The target is methylglyoxal synthase, an enzyme that converts dihydroxyacetone phosphate to methylglyoxal. Its site is a helical surface that mixes charged, aromatic and aliphatic side chains, and the binder is a 121-residue nanobody, numbered sequentially rather than by an antibody scheme. All structures and binding outcomes here are computed, not measured in the lab.

Target sequence: MKIALIAHDKKKDDMVSFAYAYKPIFEQHELFATGTTGLRVMEATGLAVTRYQSGPLGGDQEIGAMIAKNALDMVIFFRDPLTAQPHEPDVNALLRLCDVYAIPLATNMASAEMLMHALNRGDLDYRKFRK

Starting nanobody: EVQLVESGGGLVQPGGSLRLSCAASGSLSGILLMAWYRQAPGKGRELVAGIYMFGLTEYADSVKGRFTISRDNAKNTLYLQMNSLRPEDTAVYYCAFPKYYPERGKVVDYWGQGTLVTVSS

Predicted structure:
Amino acid sequence: MKIALIAHDKKKDDMVSFAYAYKPIFEQHELFATGTTGLRVMEATGLAVTRYQSGPLGGDQEIGAMIAKNALDMVIFFRDPLTAQPHEPDVNALLRLCDVYAIPLATNMASAEMLMHALNRGDLDYRKFRK
Amino acid sequence: EVQLVESGGGLVQPGGSLRLSCAASGSLSGILLMAWYRQAPGKGRELVAGIYMFGLTEYADSVKGRFTISRDNAKNTLYLQMNSLRPEDTAVYYCAFPKYYPERGKVVDYWGQGTLVTVSS
């Protein structure tokens, strides 16, 4: 399965911690991330991650293009709901793409935890037959 | 820093039960996974059970249905209820908590000293 990892600045620590906790599951899948998030995950966990540019440099648009091509099976996007974001329209466009293409999306740790256990049970395997 | 102290090990007959405890001191902030591992003589450590931040659990196939992991956040204590014990469950049992240190850019794995469980007639 192909999984995108995206985090706002204040949520990057949470993303790294999450990636480490679920490393045995993540190791079985292809991981994609924006540059800074991807780098921190790789350095702390040793997971293999395909990194795009940072969000402000076009990384969100690169992930969005993968969603529009049905090239992602899951998106984990830890959002900072309490801080105004300079690129809020780009964030909303990414979330809308997940809705349009029915890509499983988690925007917080609790939802991400549920999706990780669903992934490990094979609940996302239906996507192999819809591509 | 986090310090972990396991307790509750001992000698028990096959079919018996034990409850292990792991008392944690220090900050548990940011810890997403708490786990029990075991190591039999001459073997590597293996995962026995894990509990995640929001309460989802995982178990080794060899212990499913017999062991139950739980935690008490108010007491900073992790538990392992072991039922229907078998001789092959004989091992030193360790609790473990990985903690991410953003300022160091790395995860530190904290381990207790272990508690011995012996299952024999």
């Amino acid at each position: 399965m192909k999984i995108a990892l995206i985090a706002h600045d204040k949520k990057k620590d949470d993303m790294v911690s999450f990636a480490y906790a679920y490393k045995p599951i993540f190791e079985q899948h292809e991981l994609f991330a924006t540059g800074t998030t991807g780098l921190r995950v790789m350095e702390a966990t040793g997971l293999a991650v395909t990194r795009y540019q940072s969000g402000p440099l076009g990384g969100d648009q690169e992930i969005g293009a993968m969603i529009a091509k049905n090239a992602l099976d899951m998106v984990i996007f830890f959002r900072d709901p309490l801080t105004a974001q300079p690129h809020e329209p780009d964030v909303n466009a990414l979330l809308r793409l997940c809705d349009v293409y029915a890509i499983p999306l988690a925007t917080n740790m609790a939802s991400a935890e549920m999706l990780m256990h669903a992934l490990n049970r094979g609940d996302l395997d239906y996507r192999k037959f819809r591509k | 820093e986090v310090q972990l102290v396991e307790s509750g090990g001992g000698l028990v007959q096959p079919g018996g039960s034990l409850r292990l405890s792991c008392a944690a001191s220090g900050s548990l902030s940011g810890i997403l996974l708490m786990a029990w591992y075991r190591q039999a003589p001459g073997k590597g450590r293996e995962l026995v059970a894990g509990i995640y931040m929001f309460g989802l659990t995982e178990y080794a196939d060899s212990v499913k249905g017999r062991f139950t992991i739980s935690r008490d956040n108010a007491k900073n204590t992790l538990y392992l209820q072991m039922n229907s014990l078998r001789p092959e469950d004989t091992a030193v049992y360790y609790c473990a908590f990985p903690k991410y240190y953003p300022e160091r850019g790395k995860v530190v794995d904290y381990w207790g000293q272990g508690t011995l469980v012996t299952v024999s007639s």

Each variant is built on the working design, the best so far, and compared with it. All substitutions are in the binder.

With Leu56Tyr in CDR2, predicted binding gets better. The leucine rests against the target's Glu113 and His117; tyrosine keeps both and also reaches Met114. The larger ring probably helps by covering more of this helix. The substitution is carried forward.

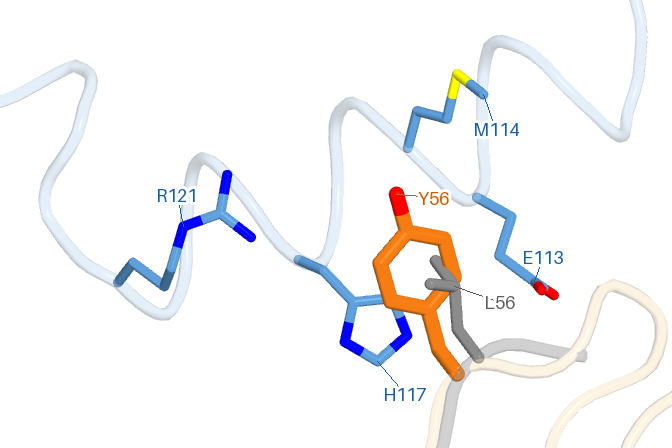
Leu56Tyr near the target's Glu113, Met114 and His117, with the old side chain gray, the new one orange and target residues blue. Dashes in these pictures mark polar contacts in a single prediction; the text counts only contacts that most of the models share.

Within CDR3, Val107Ile and Asp109Glu together increase predicted affinity. Isoleucine keeps valine's contact with the target's Tyr20 and extends to Ala44, while glutamate preserves aspartate's hydrogen bond to Tyr20. Each adds a carbon without changing chemical character, which may give a closer fit, though their contributions cannot be separated. Both join the working design.

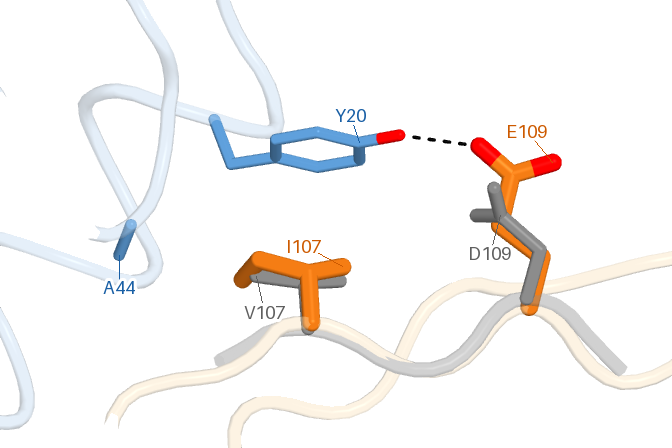
Val107Ile and Asp109Glu with the target's Tyr20 and Ala44.

Met53Pro in CDR2, paired with Pro102Gly in CDR3, is expected to lower affinity sharply. The Met53 backbone had hydrogen-bonded to the target's Glu113, and Pro102 had leaned on its Asp13; neither replacement holds a steady contact. The binder shifts, and its Tyr52 and Tyr100 lose their links to Glu113 and Arg40, respectively. Proline has no backbone NH to donate and glycine loosens a loop, so either could be responsible. The pair is dropped.

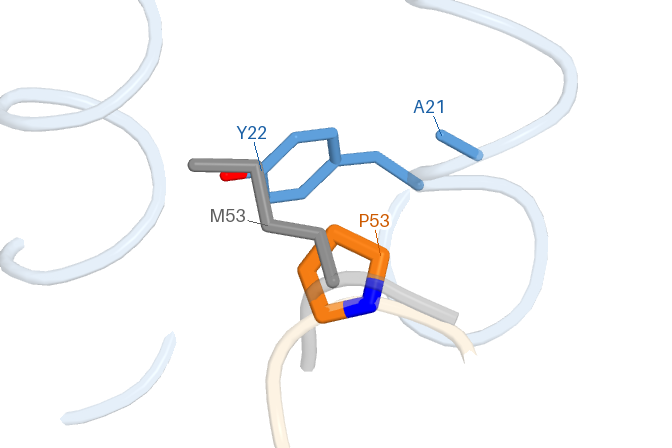
Met53Pro near the target's Ala21 and Tyr22, with the old binder laid onto the new pose.

The variant with Leu32Ile and Leu33Phe in CDR1 gains predicted affinity. Position 32 lies against the target's Ser17, Phe18, Ala21 and Met109 both before and after, and position 33 stays on Ala21. The new contact is elsewhere, between the binder's Met53 and the target's Met109. The reshaped pair may seat the neighboring loop better on this largely nonpolar patch, but neither substitution can be credited alone. Both are kept.

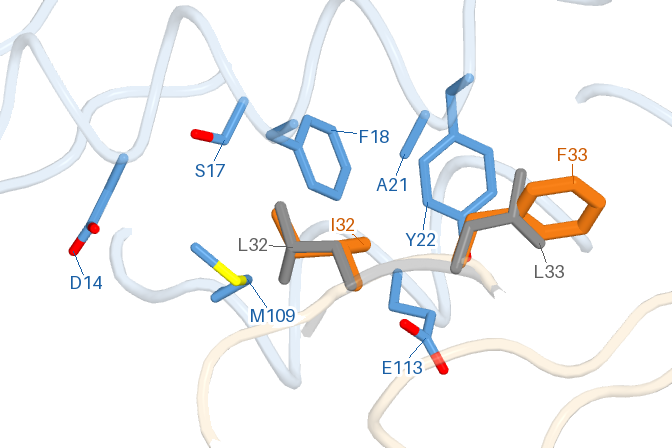
Leu32Ile and Leu33Phe with the target's Ser17, Phe18, Ala21 and Met109.

What combining Ile32Tyr with Tyr56Gly does to modelled binding is reduce it. Tyr32 hydrogen-bonds to the target's Asp14 and retains Ser17 and Met109, but gives up Phe18 and Ala21. Gly56 loses the ring's packing against Glu113, Met114 and His117, although its backbone and that of the binder's Gly55 now bond to Glu113. Elsewhere, the binder's Tyr52 picks up the target's Ala21, while Met53 leaves Met109. The new hydrogen bonds apparently do not repay the lost packing, and the working design stands.

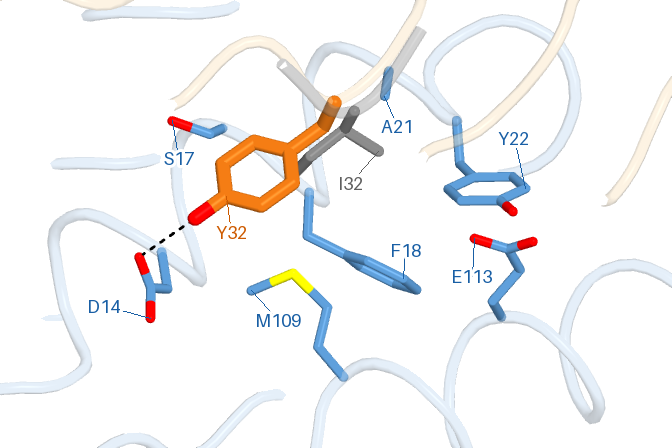
Ile32Tyr with the target's Asp14, Ser17, Phe18, Ala21 and Met109.

Applied to the working design, Tyr52Thr in CDR2 is predicted to disfavor binding strongly. Tyrosine spans the target's Tyr22, Glu113 and His117, whereas threonine reaches only Glu113, to which it hydrogen-bonds. The binder's Ile32 and Phe33 move onto the target's Tyr20, Ile32 leaves Phe18 and Met109, and Met53 loses its backbone bond to Glu113. This suggests that the ring helps position both loops. Tyr52 stays.

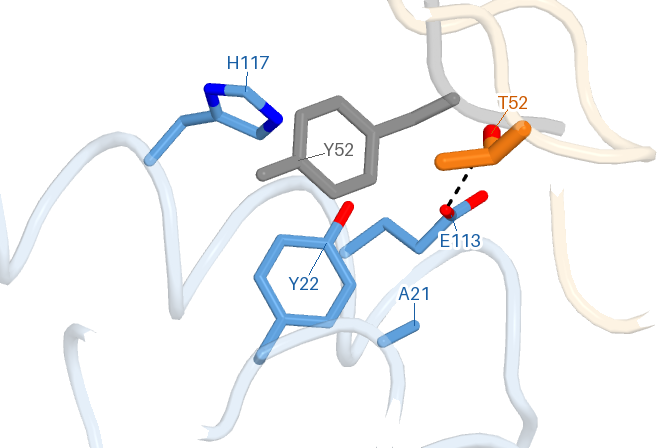
Tyr52Thr with the target's Tyr22, Glu113 and His117.

When it comes to Phe54Asn with Tyr56Leu, both in CDR2, predicted binding gets much worse. Phe54 had covered the target's Met109, Ala110 and Glu113, with a backbone bond to Glu113, and Tyr56 had continued along that helix. The variant cannot be placed reliably, so its contacts are unknown. Leucine at 56 was compatible with the starting interface, which casts suspicion on the small, polar asparagine. Neither substitution is kept.

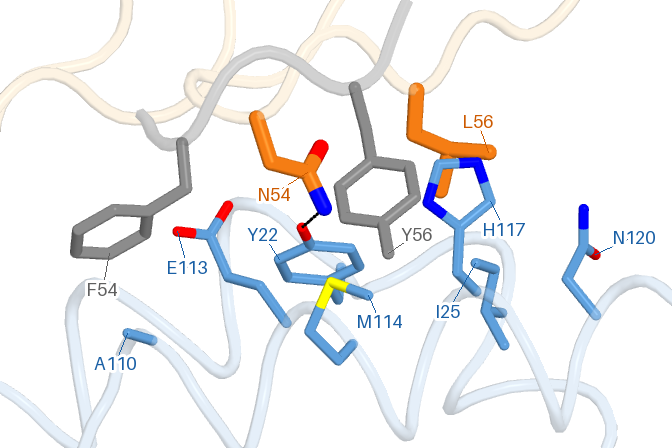
Phe54Asn and Tyr56Leu near the target's Ala110, Glu113, Met114 and His117.

The Tyr52Arg substitution greatly decreases the binder's computed affinity. Arginine still touches the target's Tyr22 and adds a hydrogen bond to the Ala21 backbone, but loses Glu113 and His117. Despite the opposite charges, no salt bridge to Glu113 appears. A long, flexible chain seems a poor stand-in for a flat ring here, and the variant is set aside.

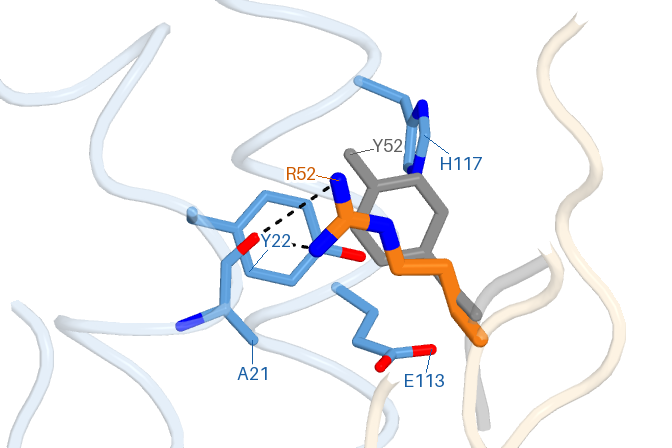
Tyr52Arg with the target's Ala21, Tyr22, Glu113 and His117.

Ile32Phe together with Tyr52Pro is expected to lower affinity substantially. No dependable binding arrangement emerges to compare with Ile32's seat by the target's Phe18 or Tyr52's by its Tyr22. Given the other results at 52, losing tyrosine could be explanation enough, so little can be concluded about phenylalanine at 32. The working design is unchanged.

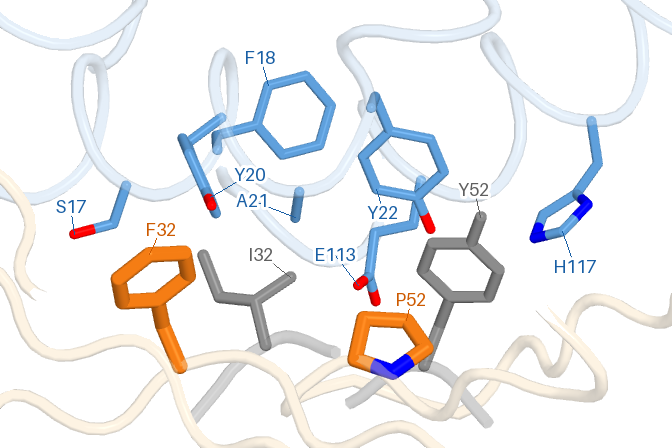
Ile32Phe and Tyr52Pro near the target's Ser17, Phe18, Tyr22 and His117.

The variant combining Tyr52Met with Pro98Thr in CDR3 loses much of its predicted affinity. It removes both the tyrosine ring and a proline that rests on the target's Tyr20, and its position on the target is uncertain. Methionine may be too flexible to replace the ring, but the threonine's share of the loss is unknown. Both are discarded.

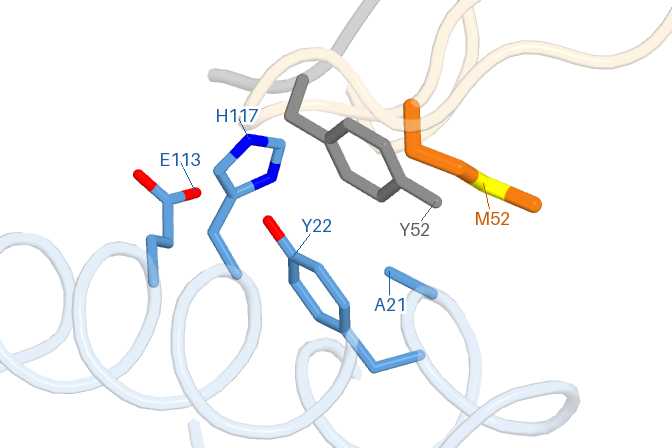
Tyr52Met near the target's Ala21, Tyr22, Glu113 and His117.

What Tyr56Gln does to predicted binding is essentially nothing. Glutamine keeps contact with the target's Glu113 and His117 and loses Met114, while the binder's backbone at 55 and 56 gains hydrogen bonds to Glu113. These changes plausibly offset each other, so this position seems not to require a ring. With no clear gain, the working design retains tyrosine.

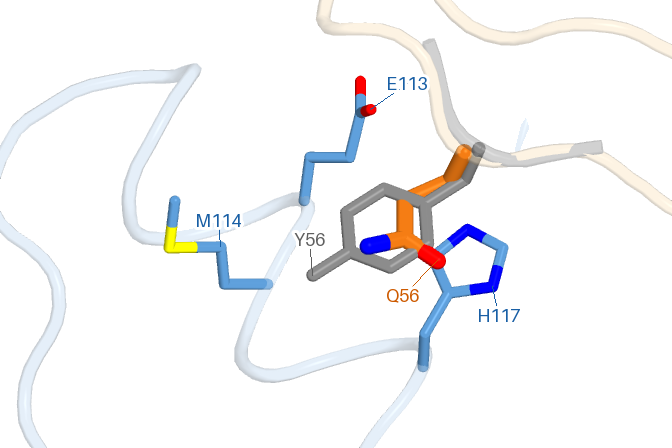
Tyr56Gln with the target's Glu113, Met114 and His117.

Introduced alone, Tyr52Ile strongly disfavors binding in the model. The complex is too uncertain to show what replaces tyrosine's contacts with the target's Tyr22, Glu113 and His117. Hydrophobicity by itself appears insufficient, perhaps because a short, branched side chain cannot bridge the two helices. It is not adopted.

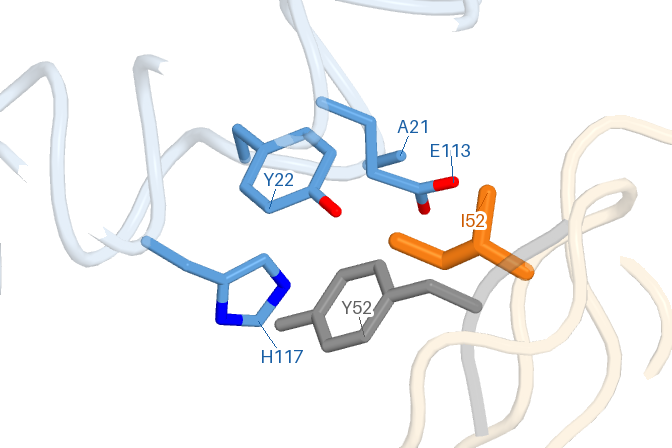
Tyr52Ile near the target's Tyr22, Glu113 and His117.

As for Pro102Tyr, predicted binding gets far worse. Proline sits against the target's Asp13, whereas the bulkier tyrosine only grazes Asp13 and Arg40. Proline may hold CDR3 in a shape that suits the site, which would also fit the loss in the variant containing Gly102, though the contacts do not establish this. Pro102 is retained.

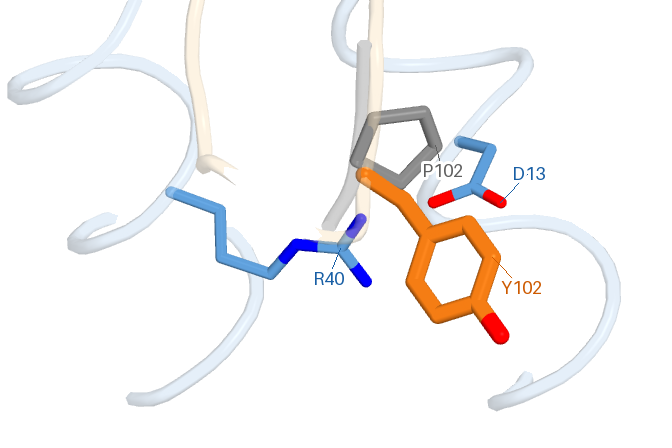
Pro102Tyr with the target's Asp13 and Arg40.

In the binder's CDR2, Tyr52Asp decreases expected affinity by a wide margin, and no trustworthy bound structure results. Aspartate lacks the ring that lay against the target's Tyr22 and His117, and it could bring a negative charge close to Glu113. Repulsion may add to the loss, but neutral replacements also fare badly, so the missing ring is the likelier common cause. The working design keeps Tyr52.

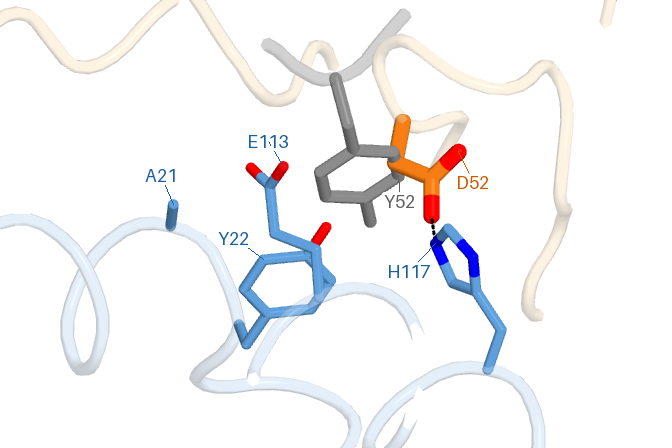
Tyr52Asp near the target's Tyr22, Glu113 and His117.

Phe54Asn paired with Tyr56Asn is expected to weaken binding severely. Small amides replace the rings that covered the target's Met109, Ala110, Glu113, Met114 and His117, and the variant finds no convincing placement. Since position 56 tolerates glutamine and both Asn54 variants fare poorly, Phe54 is probably the greater loss, although it is never changed alone. Neither substitution goes forward.

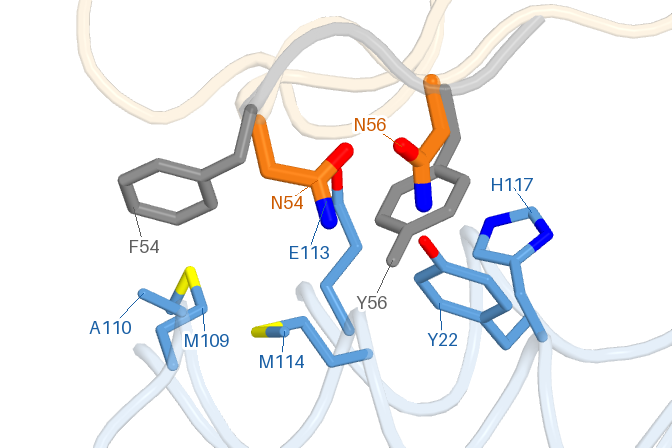
Phe54Asn and Tyr56Asn near the target's Met109, Ala110, Glu113 and His117, with the variant laid onto the earlier design's pose.

The Tyr100Gln variant, altered in CDR3, loses a great deal of predicted affinity. Tyrosine lies against the target's Asp13, Val16 and Ala44 and hydrogen-bonds to Arg40. Glutamine keeps only Asp13 and bonds to Ser17 instead. The binder's Met53 and Ile107 also lose the target's Met109 and Ala44, respectively. Tyrosine likely suits this spot by combining a broad nonpolar face with a polar tip, and it stays.

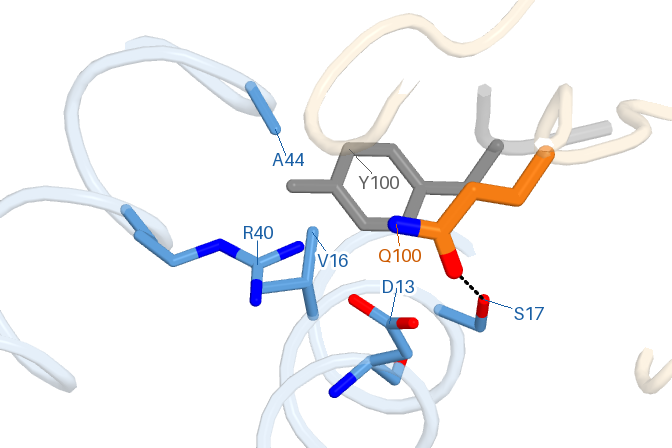
Tyr100Gln with the target's Asp13, Val16, Ser17, Arg40 and Ala44.

The best design overall carries Leu32Ile, Leu33Phe, Leu56Tyr, Val107Ile and Asp109Glu. It is predicted to bind far better than the starting nanobody, and its interface is modelled with confidence.

Final nanobody: EVQLVESGGGLVQPGGSLRLSCAASGSLSGIIFMAWYRQAPGKGRELVAGIYMFGYTEYADSVKGRFTISRDNAKNTLYLQMNSLRPEDTAVYYCAFPKYYPERGKIVEYWGQGTLVTVSS

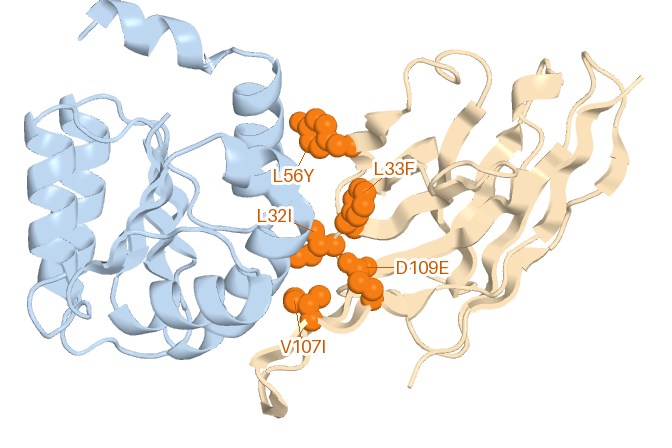
The whole final complex, with the target pale blue, the binder pale orange and side chains that differ from the start as orange spheres.

The predictions favor a binder that keeps Tyr52 across the target's Tyr22, Glu113 and His117, and Tyr100 against its Val16, Arg40 and Ala44. No other aromatic was tried at either position. They also favor Pro102 beside the target's Asp13 and, on evidence from paired substitutions, Met53 and Phe54, whose side chains cover the target's Met109 while their backbones bond to Glu113. Binder position 56 is more forgiving, with tyrosine and glutamine performing similarly.

Around that core, the modelled gains come from modest changes made in pairs: Ile32 and Phe33 over the nonpolar patch at the target's Ala21, and Ile107 and Glu109 providing packing and a hydrogen bond at its Tyr20. The predictions argue against nonaromatic residues at binder position 52, shrinking the rings at 54 or 100 to amides, disturbing the loop prolines, and trading broad packing for an isolated hydrogen bond.